# Mutating a minibinder against a PD-D/EXK nuclease superfamily protein

The target was a PD-D/EXK nuclease superfamily protein from Marine Group I, possibly a single domain of it.

Target sequence: MSDKTRSVLYNGLIVHEHSKLSHFHEVTFCYDIIQEKSYTPQQVQSMEETRNIITGTLDDLINVNGNFVICDKKTFNGNGYIKTRPDPQYKRQLSIYRVLLESSYGIDARFGCLLYLDKTKDLQETPVSFELDDLESTKQFLKDTLEKLQSIPEPNVCFLCNGMNKTKTIYCPYKEICQSE

Starting binder sequence: MTKAEELERAIRNGLPILIGNATDKEAKAIRAAAERLIRDEGVRAEVRIYSGPTGDKAVFARLLSDDEDDD

Predicted structure:
Amino acid sequence: MSDKTRSVLYNGLIVHEHSKLSHFHEVTFCYDIIQEKSYTPQQVQSMEETRNIITGTLDDLINVNGNFVICDKKTFNGNGYIKTRPDPQYKRQLSIYRVLLESSYGIDARFGCLLYLDKTKDLQETPVSFELDDLESTKQFLKDTLEKLQSIPEPNVCFLCNGMNKTKTIYCPYKEICQSE
Amino acid sequence: MTKAEELERAIRNGLPILIGNATDKEAKAIRAAAERLIRDEGVRAEVRIYSGPTGDKAVFARLLSDDEDDD
């Protein structure tokens, strides 16, 4: 990562590039957490066992001076509160996409950007840029989470939310990368 | 719309694009579409192909600016 890319992120230029990058062709990732190996969606369809596989679809990606930045838009109810730091669950979500993108194509996106949309202020936009968690710690988080899920006796629980998404009303920040049978 | 047509549309609108989940044949077609834009319309563009362990490809393309420096 060049010093130019870091400077651009901290000077807020990434916000302007986020508004310009609107045409990212949706990419679906399939990743085996234990093998640390990527598969195509077609390969996963023919598998008998997918318990170690997560599937994610990345919609927002920008490129700043040749470097990819993983982005996402999140709504919230501000009521006077202004986002200045990423919500931890969203930082984790984007860091998981960093693993998926690197595993599938060798592209290492070291930075993320959340565009917060305040529903109490006509979707006023607040960009928050940050460095993503490193690849190895994120891979270990996935392995630890998978181990916890496999020790739970109840079937059909999402390993990323640890079964908290048992009802339709529970929001799961990992739903876009979650796979359940 | 084909993946090659998606790339052509994005580049004509001045937008960078990454197209993944492509076979070797599709990636060649997408690259050929980008090269036709460069040759036939005088577009100054960067095209990159990324490969993963499964053999599928991602093709990235973007317009180069007149002021862009390569290190």

All structures and mutation effects described here were computed, not measured.

## 1. p.Tyr50His and p.Phe60Ile

Both mutations fell in binder strands, where Tyr50 rested against target Phe68 and Ile107, and Phe60 against target Asn63 and Phe68. The pair was predicted to be very harmful, and the candidate could not be placed reliably. Shrinking both rings may have uncovered a hydrophobic patch, though neither change was tested alone.

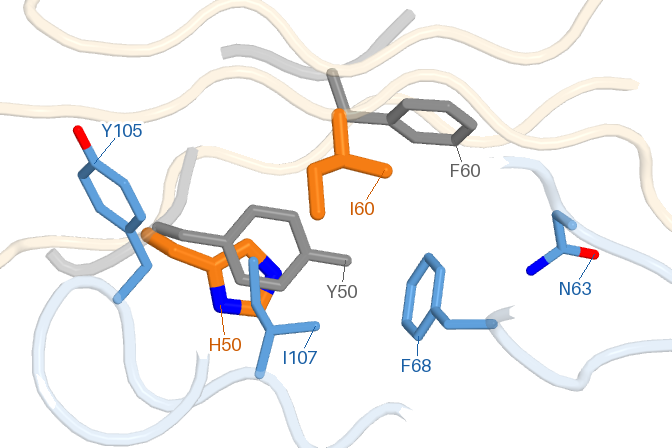
p.Tyr50His and p.Phe60Ile beside target Asn63, Phe68, Tyr105 and Ile107, with old side chains gray, new ones orange and target residues blue. Each close-up shows one of several predicted models, with close polar atoms joined by dashes; some don't hold up in repeat predictions, and the text doesn't count them.

## 2. p.Thr54Ala

Thr54, in a binder loop, leaned on target Tyr39. With alanine there, computed binding went up, and this candidate became the parent sequence. Ala54 kept the Tyr39 contact and added a hydrogen bond from its backbone to target Gln43, while binder Tyr50 reached target Tyr105. The smaller side chain probably let the loop settle closer.

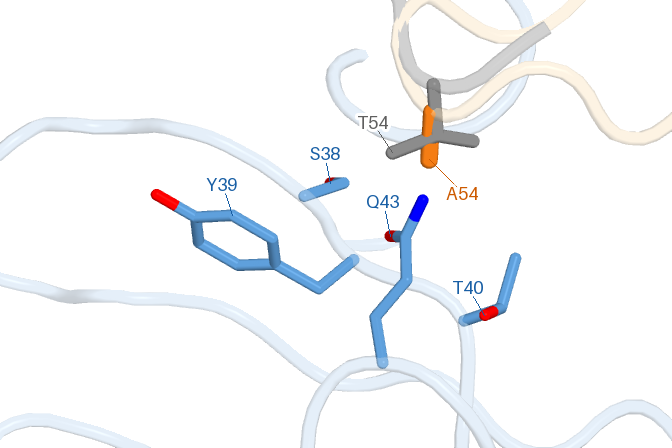
p.Thr54Ala with target Ser38, Tyr39, Thr40 and Gln43.

## 3. p.Tyr50Met and p.Ala54Ser

Binder Tyr50 now touched target Phe68, Tyr105 and Ile107, while Ala54 met target Tyr39 and Gln43. By the model, the double mutant was far less likely to bind, and it was dropped. Its placement was too uncertain to read contacts from. Losing the ring at 50 is a plausible cause, but serine's share cannot be separated.

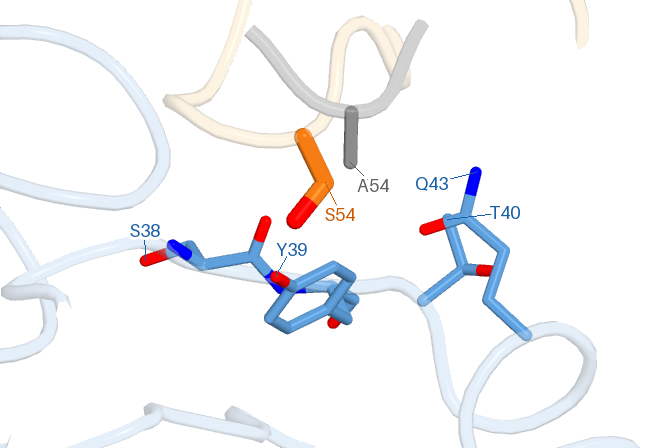
p.Ala54Ser, laid onto the parent's pose, with target Ser38, Tyr39, Thr40 and Gln43.

## 4. p.Ala54Val

This mutation enlarged binder Ala54, which lay against target Tyr39 and bonded through its backbone to Gln43. The modelled interaction got weaker, so alanine stayed. Val54 only grazed target Ser38, Tyr39, Thr40 and Gln43, and the hydrogen bond vanished, although binder Gly52 gained a backbone bond with target Ser104. Valine and threonine both branch at the beta carbon, which may keep this loop from seating.

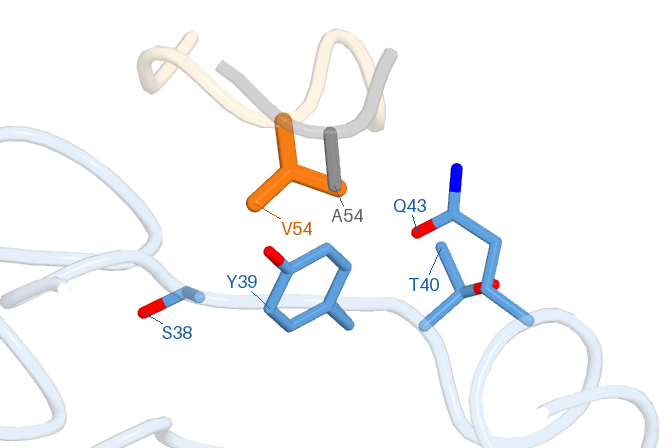
p.Ala54Val with target Ser38, Tyr39, Thr40 and Gln43.

## 5. p.Lys57Phe

Lys57, in the binder's third strand, only brushed target Tyr105. The swap was predicted to be harmless but brought no gain, and it was not kept. Phe57 made equally little contact. Strand side chains alternate direction, so this one probably points away from the target.

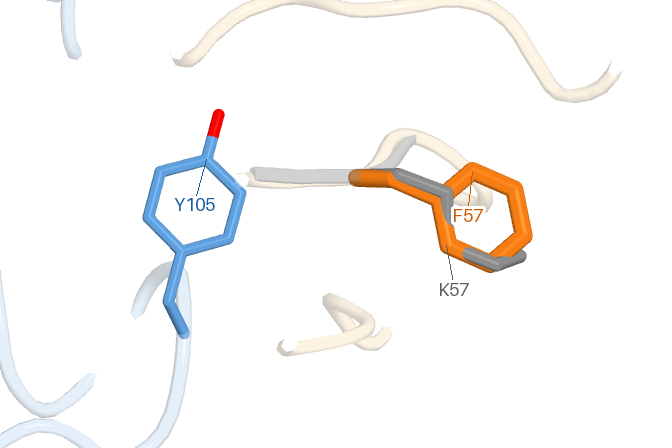
p.Lys57Phe with target Tyr105.

## 6. p.Asn21Leu

Asn21, in a binder loop, hydrogen-bonded to the backbone of target Thr28 and, through both side chain and backbone, to target Tyr105. Computed binding was about the same with leucine, and the parent sequence stood.

Leu21 merely skimmed Tyr105, and the binder shifted. Binder Ala54 lost its contacts and Leu15 left target His23, but binder Glu6 and Leu18 engaged that histidine, and Leu18 met target Leu61. The new arrangement may have offset the lost bonds.

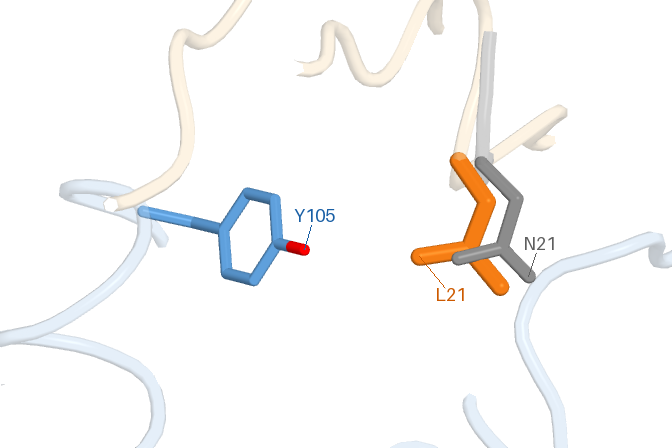
p.Asn21Leu with target Tyr105, the old binder laid onto the new pose.

## 7. p.Pro16Asp

Pro16, in the loop before the binder's first strand, sat against target Ser22. Aspartate was predicted to strengthen binding and joined the parent sequence. Asp16 formed backbone-to-backbone hydrogen bonds with target Leu21 and His23. Proline has no amide hydrogen to donate, so freeing the backbone may have mattered more than adding a charge.

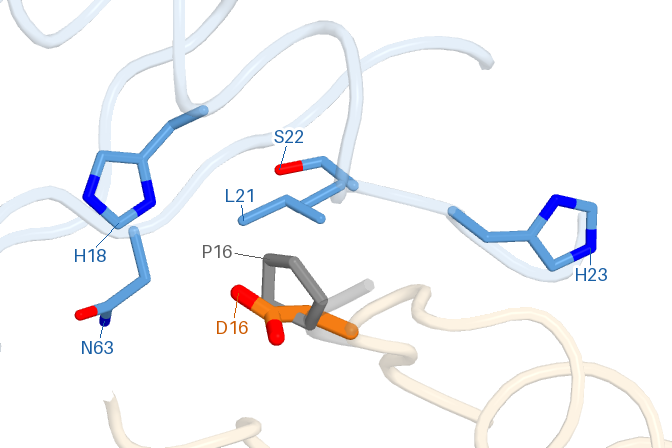
p.Pro16Asp with target His18, Leu21, Ser22, His23 and Asn63.

## 8. p.Glu6Arg

Glu6, on the binder's first helix, touched and hydrogen-bonded to target His25. The modelled interaction got stronger with arginine, which was carried forward. Arg6 lay against target Glu26 and formed a salt bridge with it, suggesting that a positive charge suits this spot.

Nearby contacts also changed. Binder Asp16 gained a salt bridge and a backbone bond with target Lys20 and touched target Ile62. Backbone bonds were lost between Asp16 and target Leu21, and between binder Leu18 and target His25.

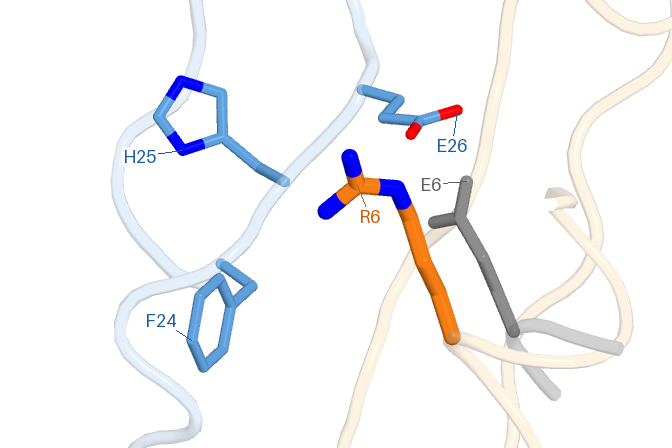
p.Glu6Arg with target Phe24, His25 and Glu26.

## 9. p.Ala58Arg

Ala58, in the binder's third strand, nestled against target Tyr105. Arginine was predicted to weaken binding severely and was discarded. No dependable complex emerged. A long, charged side chain probably could not fit where a methyl group had met the target's helix.

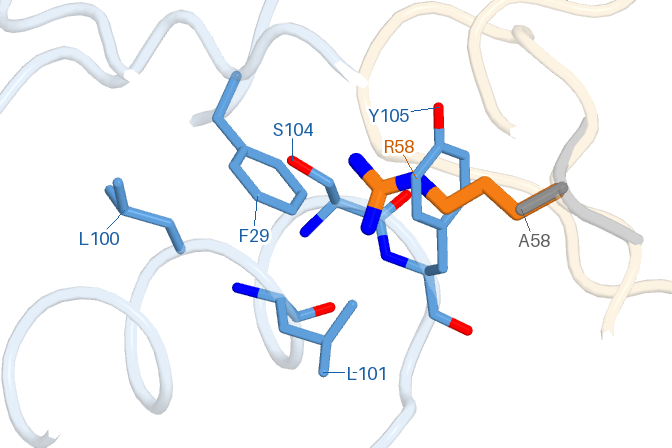
p.Ala58Arg, laid onto the parent's pose, with target Phe29, Leu100, Leu101, Ser104 and Tyr105.

## 10. p.Arg6Glu and p.Leu63Trp

Binder Arg6 paired with target Glu26, whereas Leu63, in the third strand, had no lasting target contact. Computed binding went down sharply, and neither mutation was kept.

Glu6 returned to target His25, and Trp63 just grazed target Lys20. Binder Leu18 and Ile19 regained contacts around target Phe24 and His25, but Asp16 lost its Lys20 salt bridge and its Ile62 contact. Candidate 8 suggests that the reversal explains part of the drop, and tryptophan's bulk may have added to it.

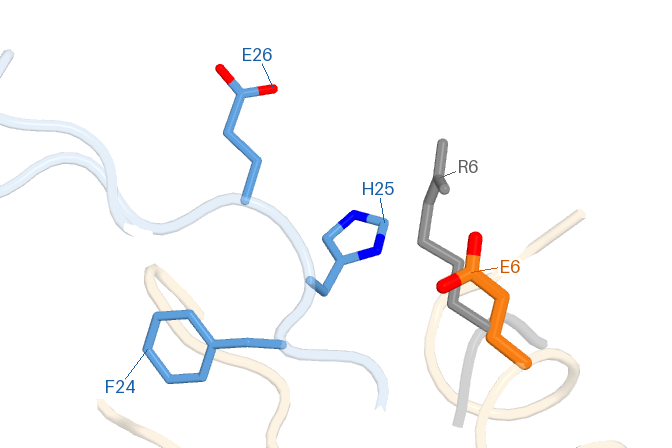
p.Arg6Glu with target Phe24, His25 and Glu26.

## 11. p.Asn21Thr

By now binder Asn21 touched target Val27 as well as bonding to Thr28 and Tyr105. Threonine was predicted to be very harmful, so asparagine remained. The binder adopted another pose, in which Thr21 had no consistent partner. Like leucine, threonine apparently could not reproduce asparagine's bonds, though the contacts do not explain why only leucine, tried in an earlier parent, was tolerated.

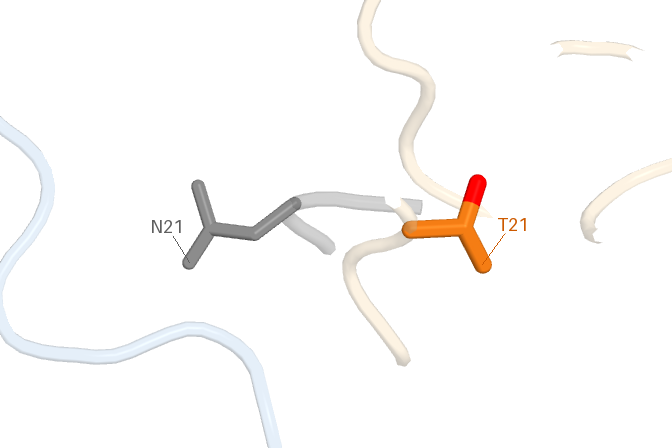
p.Asn21Thr, the old binder laid onto the new pose, with no target residue near enough to draw.

## 12. p.Gly14Lys and p.Arg62His

Gly14, in a binder loop, lightly touched target Lys20, and Arg62, in the third strand, rested on target Asn63. This candidate was more likely to bind, by the model, and became the parent sequence. Lys14 made no persistent contact, His62 stayed against Asn63, and binder Ile17 newly met target Phe24. These modest changes do not clearly explain the gain, and neither mutation can be credited alone.

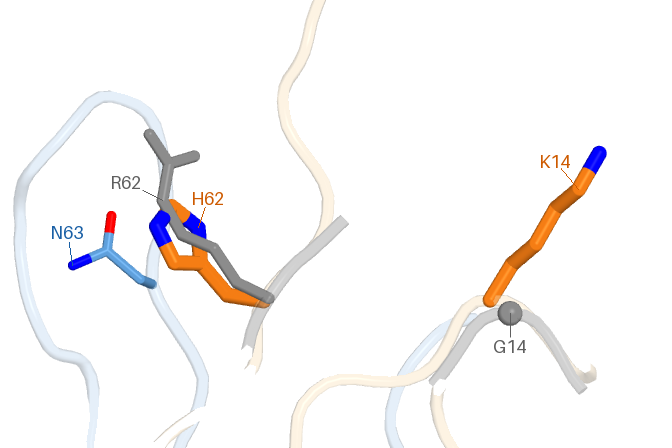
p.Gly14Lys and p.Arg62His with target Asn63.

## 13. p.Ala58Met

Here methionine replaced binder Ala58, whose methyl group faced target Tyr105. The modelled interaction got much weaker, and the parent sequence was retained.

Met58 reached target Leu101 as well as Tyr105, and binder Leu18 touched target His25. However, binder Asp16 lost its hold on target Ile62 and Asn63, and Ala54 its bond to target Gln43. Taken with the arginine result, this points to size as the problem: even an uncharged long side chain may lever other contacts apart.

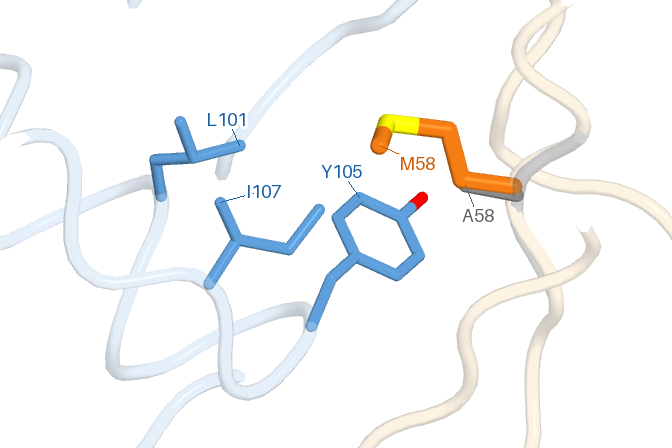
p.Ala58Met with target Leu101, Tyr105 and Ile107.

## 14. p.Asn21Gln

This mutation added a methylene to binder Asn21, which contacted target Val27, Thr28 and Tyr105. It was predicted to weaken binding greatly and was set aside. In a changed pose, Gln21 still touched Val27 but bonded to the backbone of target His25 instead. All three replacements lost the original bonds and moved the binder, so that network seems to depend on asparagine's exact reach.

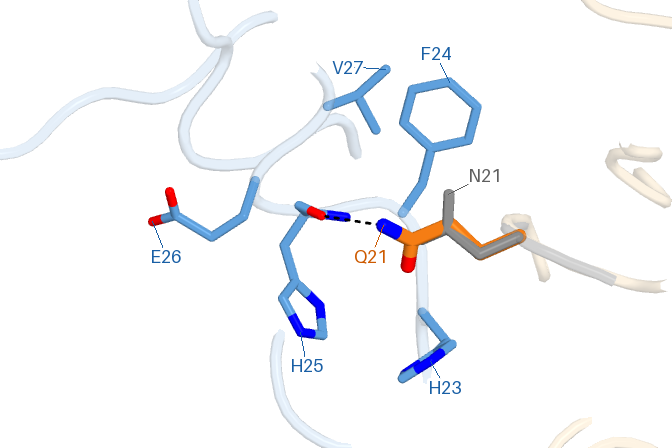
p.Asn21Gln with target His23, Phe24, His25, Glu26 and Val27, the old binder laid onto the new pose.

## 15. p.Lys14Gln and p.Asp56Phe

Binder Lys14 had no regular partner, while Asp56, in the third strand, touched target Thr40 and Tyr105 and hydrogen-bonded to the latter. Computed binding fell steeply, and the pair was rejected. The model found no trustworthy placement. Phenylalanine is bulky and cannot make aspartate's hydrogen bond, making it the likelier cause, but it was not tested alone.

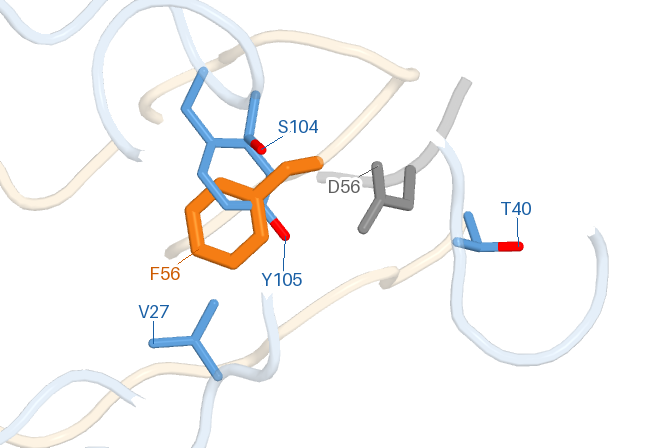
p.Asp56Phe, laid onto the parent's pose, with target Val27, Thr40, Ser104 and Tyr105.

## The resulting design and what the target wants

Candidate 12 was the best overall, carrying p.Glu6Arg, p.Gly14Lys, p.Pro16Asp, p.Thr54Ala and p.Arg62His. Its interface was modelled with confidence, and its predicted binding was far stronger than the starting binder's.

Final binder sequence: MTKAERLERAIRNKLDILIGNATDKEAKAIRAAAERLIRDEGVRAEVRIYSGPAGDKAVFAHLLSDDEDDD

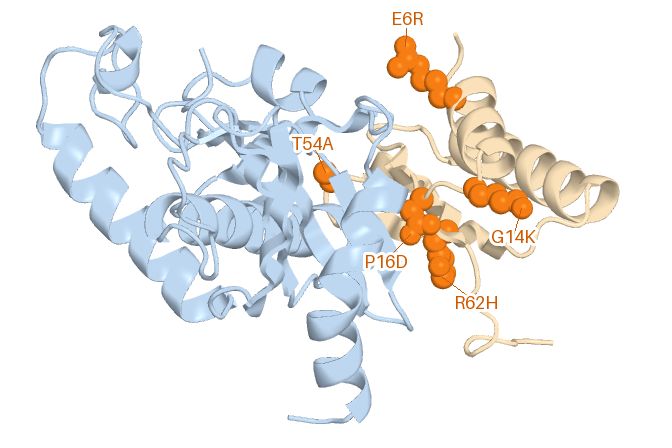
The final complex, with the target pale blue, the binder pale orange and side chains that differ from the start as orange spheres.

The predictions favor a binder whose first strand runs along target Phe24 to Glu26, with backbone hydrogen bonds from Leu18 and Gly20 and hydrophobic contacts from Ile17 and Leu18. Nearby, they favor arginine at binder position 6, pairing with target Glu26, and aspartate over proline at 16, which finally met target Ile62 and Asn63.

Around target Tyr105, they favor short side chains on the binder: Asn21 and Asp56 for hydrogen bonds, and Ala58 for a close fit. Alanine also suits position 54, beside target Tyr39 and Gln43. Binder Tyr50 and Phe60 cover the hydrophobic surface of target Leu61, Phe68 and Ile107 and seem worth keeping aromatic. The evidence for those two, for Asp56, and for Lys14 with His62 comes only from paired mutations.

The predictions argue against long side chains at binder position 58, beta branching at 54, threonine or glutamine at 21, and a return to glutamate at 6. Position 57 appeared indifferent to the one change tried.